The target was a bacterial RNase H type-1 domain-containing protein.

Target sequence: MSYEKLIIYTDGGARGNPGPAGIGAVLKTEAGEVVAEISEYLGVATNNQAEYKAVVAAIKKAKELGASELDFFLDSELVVKQLNREYKVKNHDLAPLFVQIYNAIMGFKKVVFRHVPREQNKEADKLANLAMDKAGSFTST

Starting binder sequence: QDAADVADFRFDDATGQIVLLEPGEEPREYTDEEIVERFRRMSPELQRRFVRFLVAWAKWNGDTESDDALARRILRMAGVQ

Co-folded model of the target and the binder:
Amino acid sequence: MSYEKLIIYTDGGARGNPGPAGIGAVLKTEAGEVVAEISEYLGVATNNQAEYKAVVAAIKKAKELGASELDFFLDSELVVKQLNREYKVKNHDLAPLFVQIYNAIMGFKKVVFRHVPREQNKEADKLANLAMDKAGSFTST
Amino acid sequence: QDAADVADFRFDDATGQIVLLEPGEEPREYTDEEIVERFRRMSPELQRRFVRFLVAWAKWNGDTESDDALARRILRMAGVQ
Repeated sequence: MSYEKLIIYTDGGARGNPGPAGIGAVLKTEAGEVVAEISEYLGVATNNQAEYKAVVAAIKKAKELGASELDFFLDSELVVKQLNREYKVKNHDLAPLFVQIYNAIMGFKKVVFRHVPREQNKEADKLANLAMDKAGSFTST
Repeated sequence: QDAADVADFRFDDATGQIVLLEPGEEPREYTDEEIVERFRRMSPELQRRFVRFLVAWAKWNGDTESDDALARRILRMAGVQ
């Protein structure tokens, strides 16, 4: 199945900064149908590294689904402004991830990054937390 | 204008990839002459990637034009119409 355009919500976070980190993403059709979800533990990362890595993972999934256009929604205004080149990425730890994203999006007809309030990003947030929770539960008993 | 306190980038014509400059590498500048000369040796797909890179690089360095406007200016300058 090939999709013309995907609506993508991503979130990434860490418990500690740096700390155990996870990513979440929900990929939807324009009609709002969920066609893929991502929930992945990263090991130790910073919050901003996790935010960027969530975008990387979602781009890879969108490519597998054959999409030509992507609308990304993130609840981090800073990361959105950095991806839209409104702010420079001054952190050398984030620059490689920025490069990875820009190389990955070259294969798409159009990619847009937009900010949404945290309340509108709960699905992705839950998936990121689920990944971190599962990693923690494997170490008990 | 400002001494860049962030990583800089280049475009690798062999792979069509954006590459992060290593610490200590010289900052990149892209003259009109260099862009035109490199364009002439590129396939259409490589040219498209290079334009997208040049747009990103220009905005990274403070250009406020839209992506589409920048891309059109670059293509016109390079003789692609």

All structures here, and all gains and losses in binding, were computed rather than measured.

## Mutant 1: R49K and K59Q

Both substitutions fell in the binder's second helix, where R49 lay against target M106 and K59 against the like-charged target R85. Introducing them sharply lowered predicted affinity relative to the starting design. No reliable binding pose emerged. Removing a repulsion should have helped, so lysine may have been a poor substitute for arginine, but the two effects could not be separated.

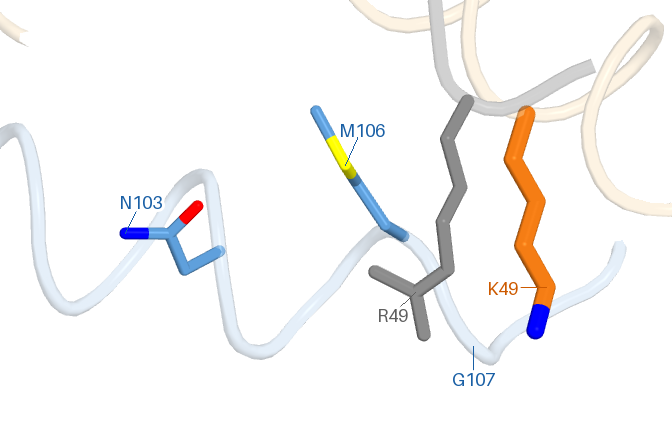
R49K, overlaid on the earlier pose, with the old side chain gray, the new one orange and target N103, M106 and G107 blue. Only one of the repeated predictions is pictured each time, with dashes for its possible hydrogen bonds; some don't hold up in repeat predictions, and the text doesn't count them.

## Mutant 2: V6Y and R48H

Binder V6, in a loop, touched target K88, while R48 in the second helix had no lasting target contact. Predicted affinity improved over the start, and both substitutions were carried forward. Y6 reached target K90 as well as K88, whereas H48 found no partner. An aromatic ring can lie along the hydrocarbon stems of lysines, making tyrosine the likelier contributor, though it was not tested alone.

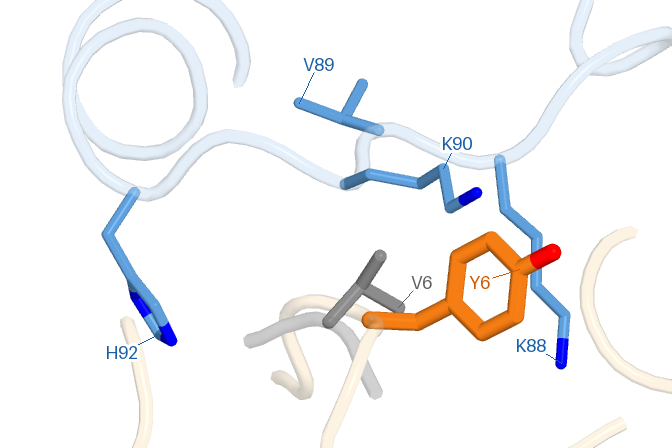
V6Y beside target K88, V89, K90 and H92.

## Mutant 3: R49Y and D67Y

Binder R49 rested on target M106, and D67, in the third helix, formed a salt bridge with target R85. Together, the tyrosines gave a modelled affinity far below that of the best design so far. The binder could not be placed with confidence. Tyrosine cannot supply aspartate's charge, although the ring at position 49 may also have hurt.

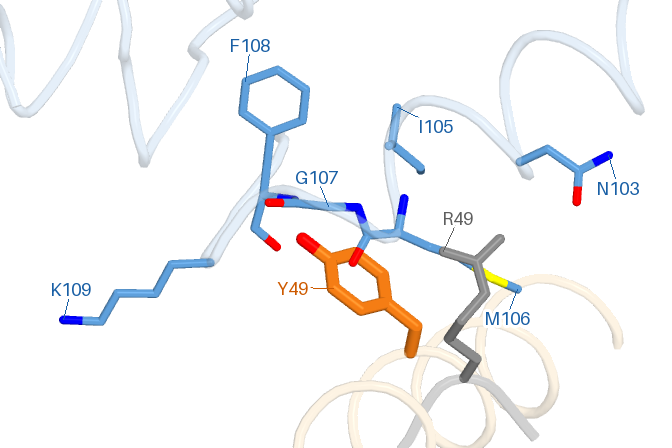
R49Y, overlaid on the earlier pose, near target I105, M106 and F108.

## Mutant 4: L20P and W60R

L20, on the binder's second strand, covered target A95, P96 and V99; W60, on its second helix, nestled against target R85, K88, V89 and F98. With these substitutions, binding was expected to be severely compromised. There was no dependable pose. Proline could have distorted the strand, and arginine would have brought positive charge to an already basic patch.

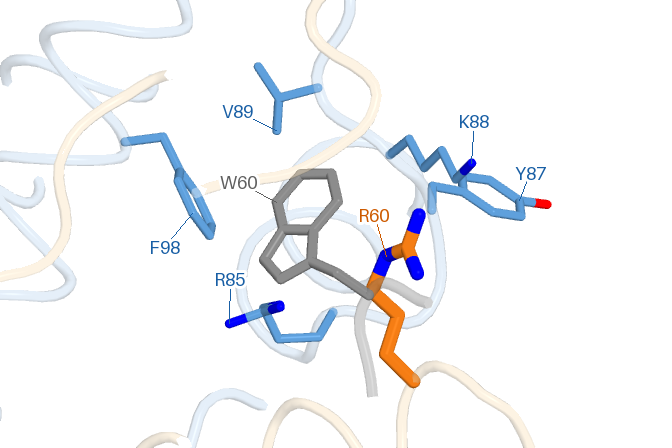
W60R among target R85, K88, V89 and F98.

## Mutant 5: Y6L and W60A

These substitutions removed the binder rings that met target K88 and K90 (Y6) and target R85, K88, V89 and F98 (W60). Introducing them greatly reduced predicted affinity. Neither new residue held a contact, and the binder shifted, losing the backbone hydrogen bond from its A7 to target V89 and the salt bridge from its D67 to target R85. One or both rings probably kept the surrounding interface in register.

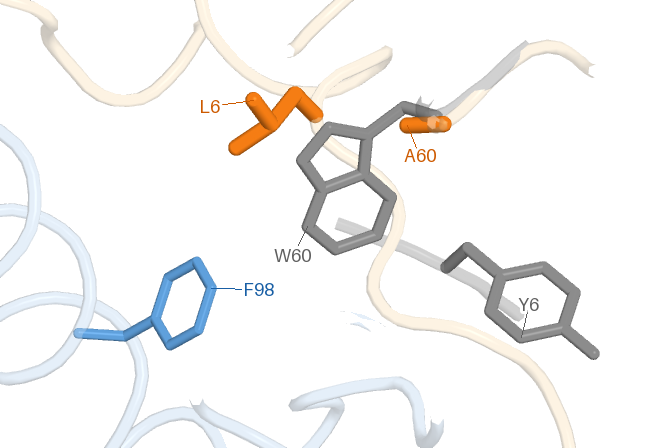
Y6L and W60A with target F98, the old binder overlaid on the new pose.

## Mutant 6: A3D and M77L

Neither A3, in a binder loop, nor M77, in its third helix, steadily touched the target. Computed affinity improved, making this the best design so far. The new side chains also stayed out of contact. Elsewhere, binder A7 settled against target V89 and binder A56 against target R85, while binder I18 left target M106 and binder R52 lost its hydrogen bonds to the target backbone at M106 and F108. These mixed changes did not clearly explain the gain.

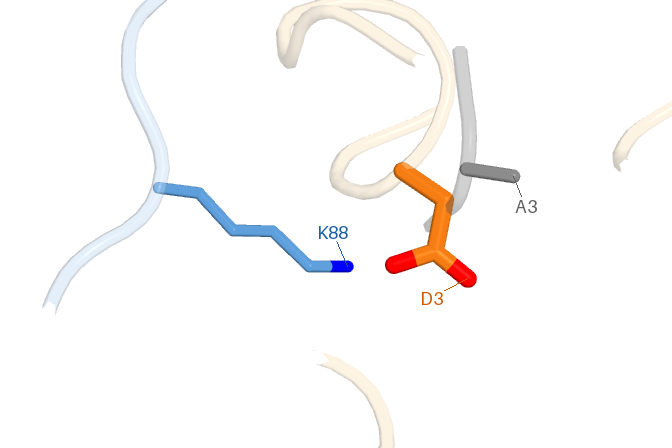
A3D with target K88.

## Mutant 7: Q17H and R52V

Q17, on the binder's second strand, touched target N103; R52, on its second helix, lay on target M106, close to the like-charged target R85. The pair gave a much weaker predicted affinity, with no trustworthy pose. Valine's branching suits helices poorly, and histidine may have fitted badly beside N103, but neither explanation was tested separately.

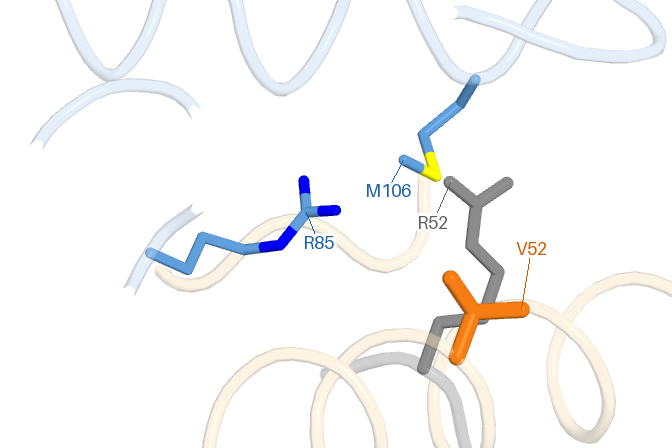
R52V, overlaid on the earlier pose, with target R85 and M106.

## Mutant 8: F9W and R49I

F9, on the binder's first strand, sat against target F98 and V99, and binder R49 against target M106. The prediction was that binding would suffer heavily if both were replaced this way. No convincing complex formed in the model. Tryptophan may have been too large for the phenylalanine site, or isoleucine too short and branched to replace arginine.

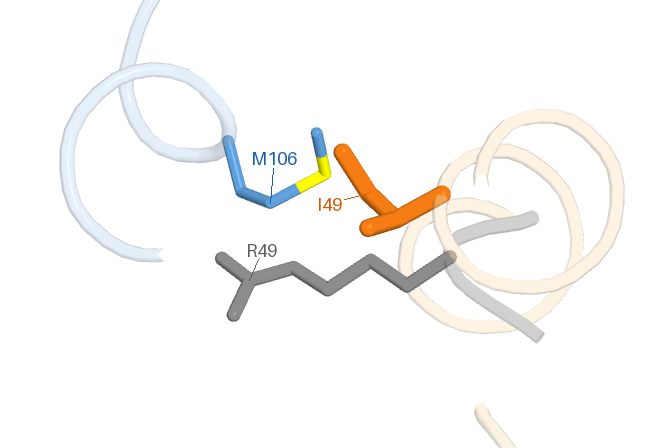
R49I, overlaid on the earlier pose, beside target M106.

## Mutant 9: D5T and F53P

Binder D5, in a loop, shared a backbone hydrogen bond with target N91, while F53, in the second helix, only grazed target Y102. Introducing threonine and proline lowered modelled affinity drastically and left the pose unresolved. Threonine could in principle have kept a backbone bond, so suspicion fell more on proline disrupting the helix that carried W60.

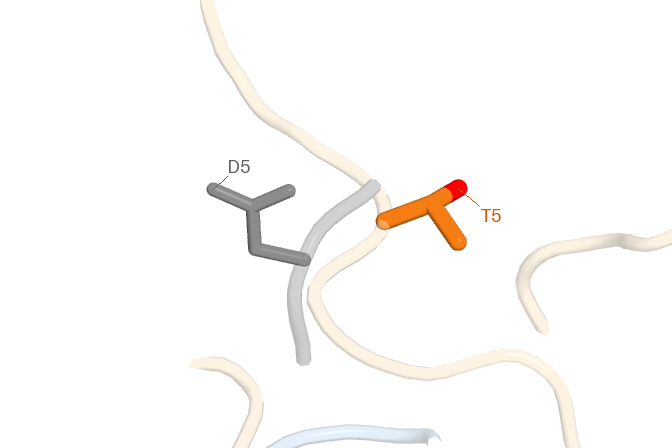
D5T, overlaid on the earlier pose, with no target residue near enough to draw.

## Mutant 10: R52L and W60V

Binder R52 lay on target M106 near R85. Binder W60 hydrogen-bonded to the backbone of target R85 and pressed against R85, K88 and F98. Predicted affinity was much diminished versus the best design so far. L52 kept the M106 contact, but V60 touched only R85 and K88, losing F98 and the hydrogen bond. Binder I18 also traded target Y102 for M106. Valine was probably too small for tryptophan's place.

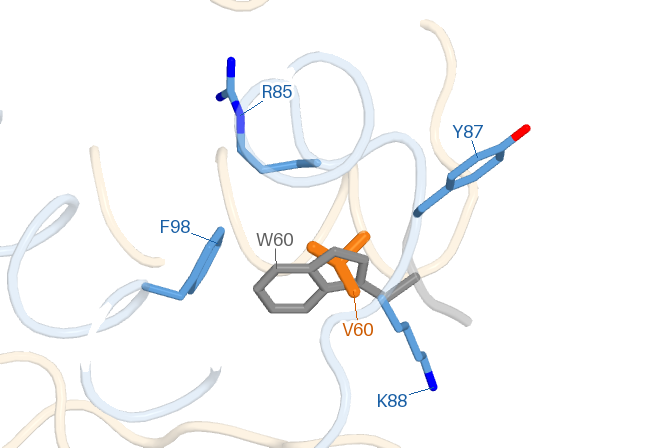
W60V with target R85, Y87, K88 and F98.

## Mutant 11: A7N and W60M

Binder loop residue A7 touched target V89 and shared a backbone hydrogen bond with it; binder W60 occupied the site around target R85, K88 and F98. These substitutions gave a badly compromised computed affinity. N7 still bonded to the V89 backbone and now touched K88. M60 reached R85 and F98 but lost K88 and the hydrogen bond to R85, and binder D5 let go of target N91. Hydrophobicity alone may not have sufficed at position 60, though asparagine could also have disturbed the loop.

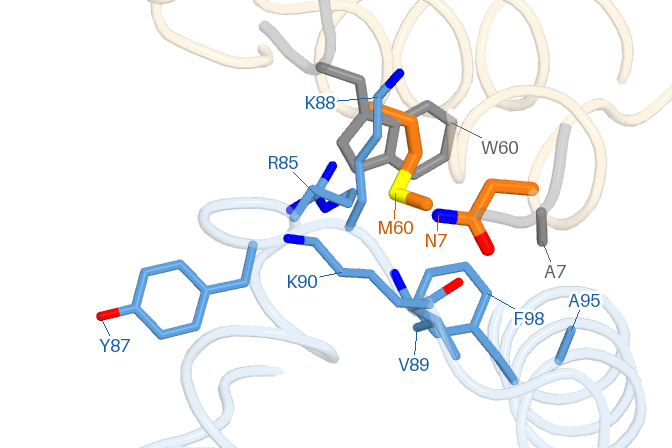
W60M and A7N with target R85, K88, V89 and F98.

## Mutant 12: A7L and I18P

Binder A7 lay against target V89. I18, on the binder's second strand, contacted target V99 and Y102 and hydrogen-bonded through its backbone to target N103. With leucine and proline in their places, binding was expected to be far weaker. No reliable pose was found. Proline lacks an amide hydrogen and may have broken the strand's bonding, while leucine may have crowded the loop.

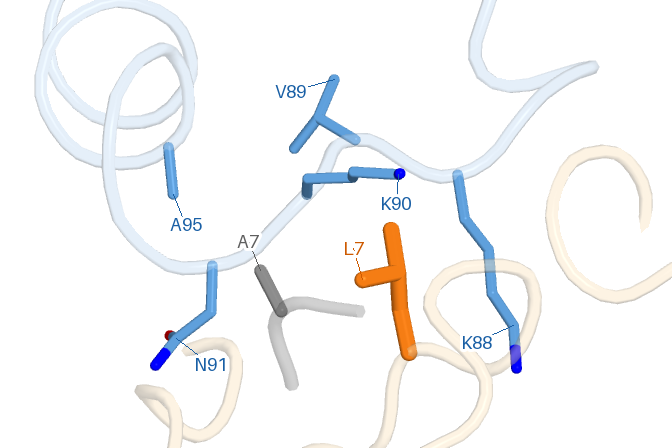
A7L, overlaid on the earlier pose, near target K88, V89, K90 and N91.

## Mutant 13: Y6L and R49A

Binder Y6 spanned target K88 and K90, and binder R49 met target M106. Introducing the smaller residues cut predicted affinity steeply. Both lost steady contact, and the binder moved, separating its D5 from target N91 and its A56 from target R85. The pose had also shifted with Y6L in mutant 5, suggesting that tyrosine helped position the binder, although each case involved a second substitution.

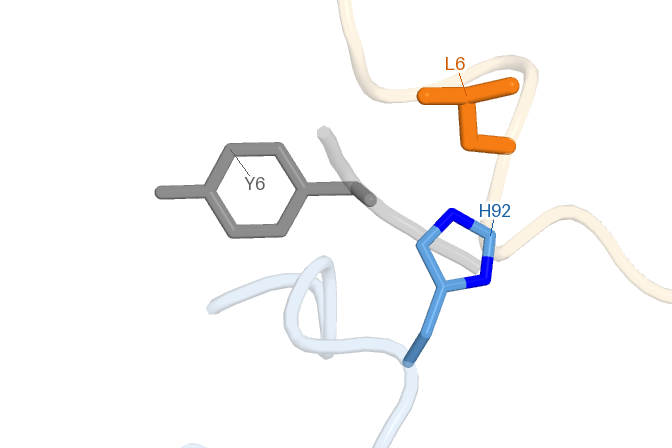
Y6L with target H92, the old binder overlaid on the new pose.

## Mutant 14: A7D and W60Y

Binder A7 was paired with the backbone of target V89, and binder W60 with that of target R85, its ring against K88 and F98. Modelled affinity fell far below that of the best design so far. Y60 retained K88 and F98 but left R85 and hydrogen-bonded to the V89 backbone, while D7 lost V89 and touched target K90. The bond from binder D5 to target N91 also disappeared. Tyrosine's differently placed donor, the new aspartate, or both had apparently rearranged the contacts along the target loop.

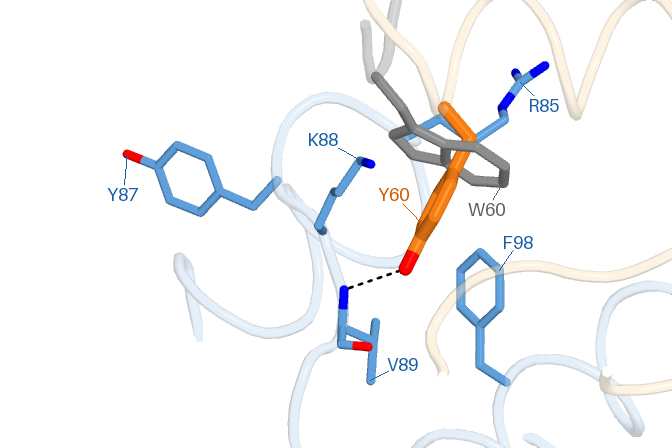
W60Y among target R85, K88, V89 and F98.

## Mutant 15: Y6F and F53G

Binder Y6 lay along target K88 and K90, and binder F53 just brushed target Y102. Together, the substitutions gave a greatly reduced predicted affinity and no well-defined pose. Position 6 lost only a hydroxyl, so the likelier cause was glycine, which removed a whole ring and could have loosened the second helix.

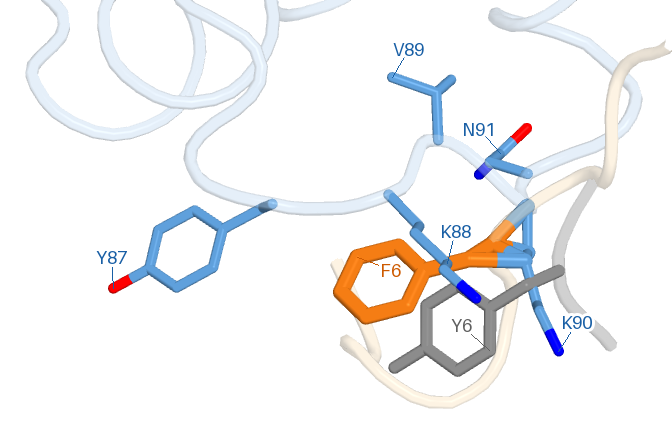
Y6F beside target K88, V89 and K90.

## Mutant 16: F9E and L20Y

On the binder's strands, F9 contacted target F98 and V99, and L20 target A95 and P96. Were both substitutions made, the model indicated, binding would be severely impaired. The binder's placement was uncertain. Glutamate would have put a charge against a nonpolar helical surface, and tyrosine may have been too bulky for leucine's site.

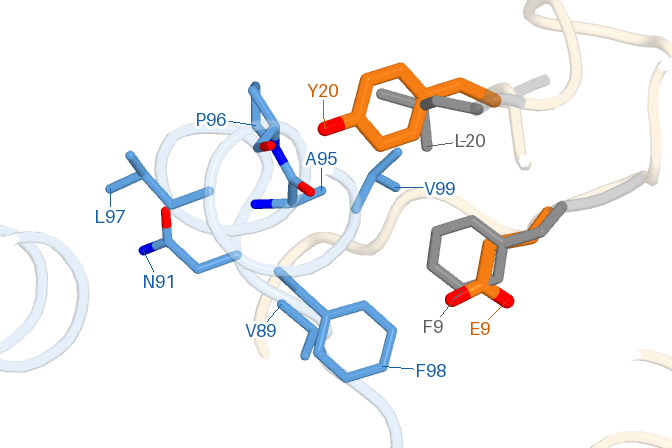
L20Y and F9E with target A95, P96, F98 and V99.

## Mutant 17: R49L and R52A

Both binder arginines leaned on target M106, with R52 also near target R85. Introducing leucine and alanine strongly lowered computed affinity, leaving no credible pose. Every mutant replacing R49 had fared badly, whether with a basic, aromatic or aliphatic residue. That hinted at a particular need for arginine, which its modest M106 contact did not explain.

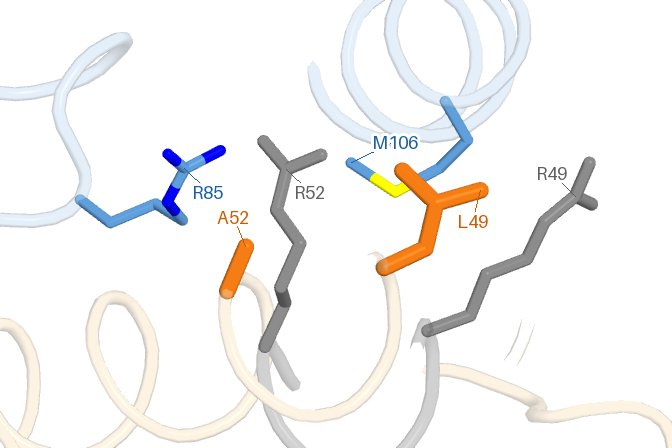
R49L and R52A, overlaid on the earlier pose, with target R85 and M106.

## Mutant 18: D3W and R52Q

Binder D3 had no steady target partner, while binder R52 touched target M106 and sat near the positive charge of target R85. Predicted affinity improved over the best design so far, and both substitutions were kept. W3 made no lasting contact, and Q52 only skimmed target R85, Y102 and M106. Binder A7 switched its backbone bond from target V89 to K90 and rested against K90 and H92, while binder D5 and Y6 released target N91 and K88, respectively. Relief of charge repulsion may have helped, but mutants with valine, leucine or alanine at position 52 had also removed that charge and fared badly. Their partner substitutions, glutamine's polarity or an indirect effect of W3 could have made the difference.

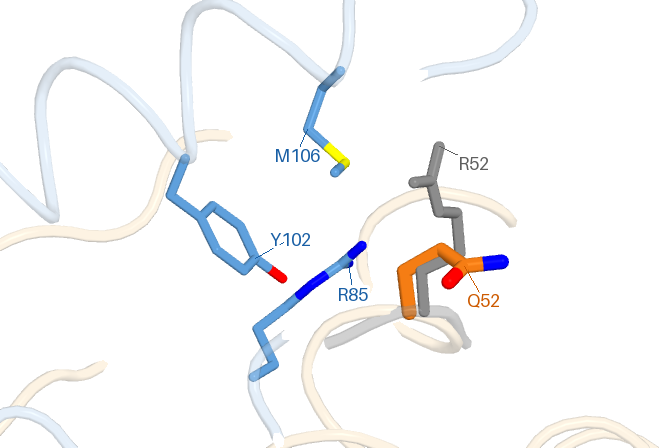
R52Q with target R85, Y102 and M106.

## The resulting design

Mutant 18 was the best overall, with predicted binding far better than at the start. It differed from the starting binder by A3W, V6Y, R48H, R52Q and M77L.

Final sequence: QDWADYADFRFDDATGQIVLLEPGEEPREYTDEEIVERFRRMSPELQHRFVQFLVAWAKWNGDTESDDALARRILRLAGVQ

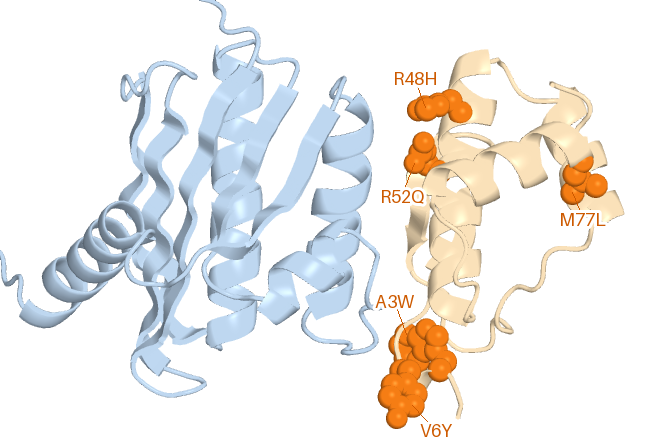
The final complex, with the target pale blue, the binder pale orange and side chains that differ from the start as orange spheres.

## What the target wanted from a binder

The predictions favored nonpolar binder residues F9, I18 and L20 over the target's helical patch of A95, P96, F98, V99 and Y102, with binder Q17 and the I18 backbone engaging target N103. They favored tryptophan at binder position 60, where it reached target K88 and F98 while hydrogen-bonding to the R85 backbone. Along the target's basic loop, the preferred binder had an aromatic Y6 against K90, a small A7 pairing backbone to backbone, and an acidic D8 forming a salt bridge with K88.

In the binder's helices, the predictions favored neutral, polar glutamine at position 52, near target R85, and keeping R49, F53 and D67, even though R49 and D67 were absent from the final interface. They disfavored proline in the second strand, proline or glycine within the second helix, charge on the nonpolar patch, larger residues at position 7 and every tested replacement of W60. Because substitutions always came in pairs, each of these single-position preferences remained an inference.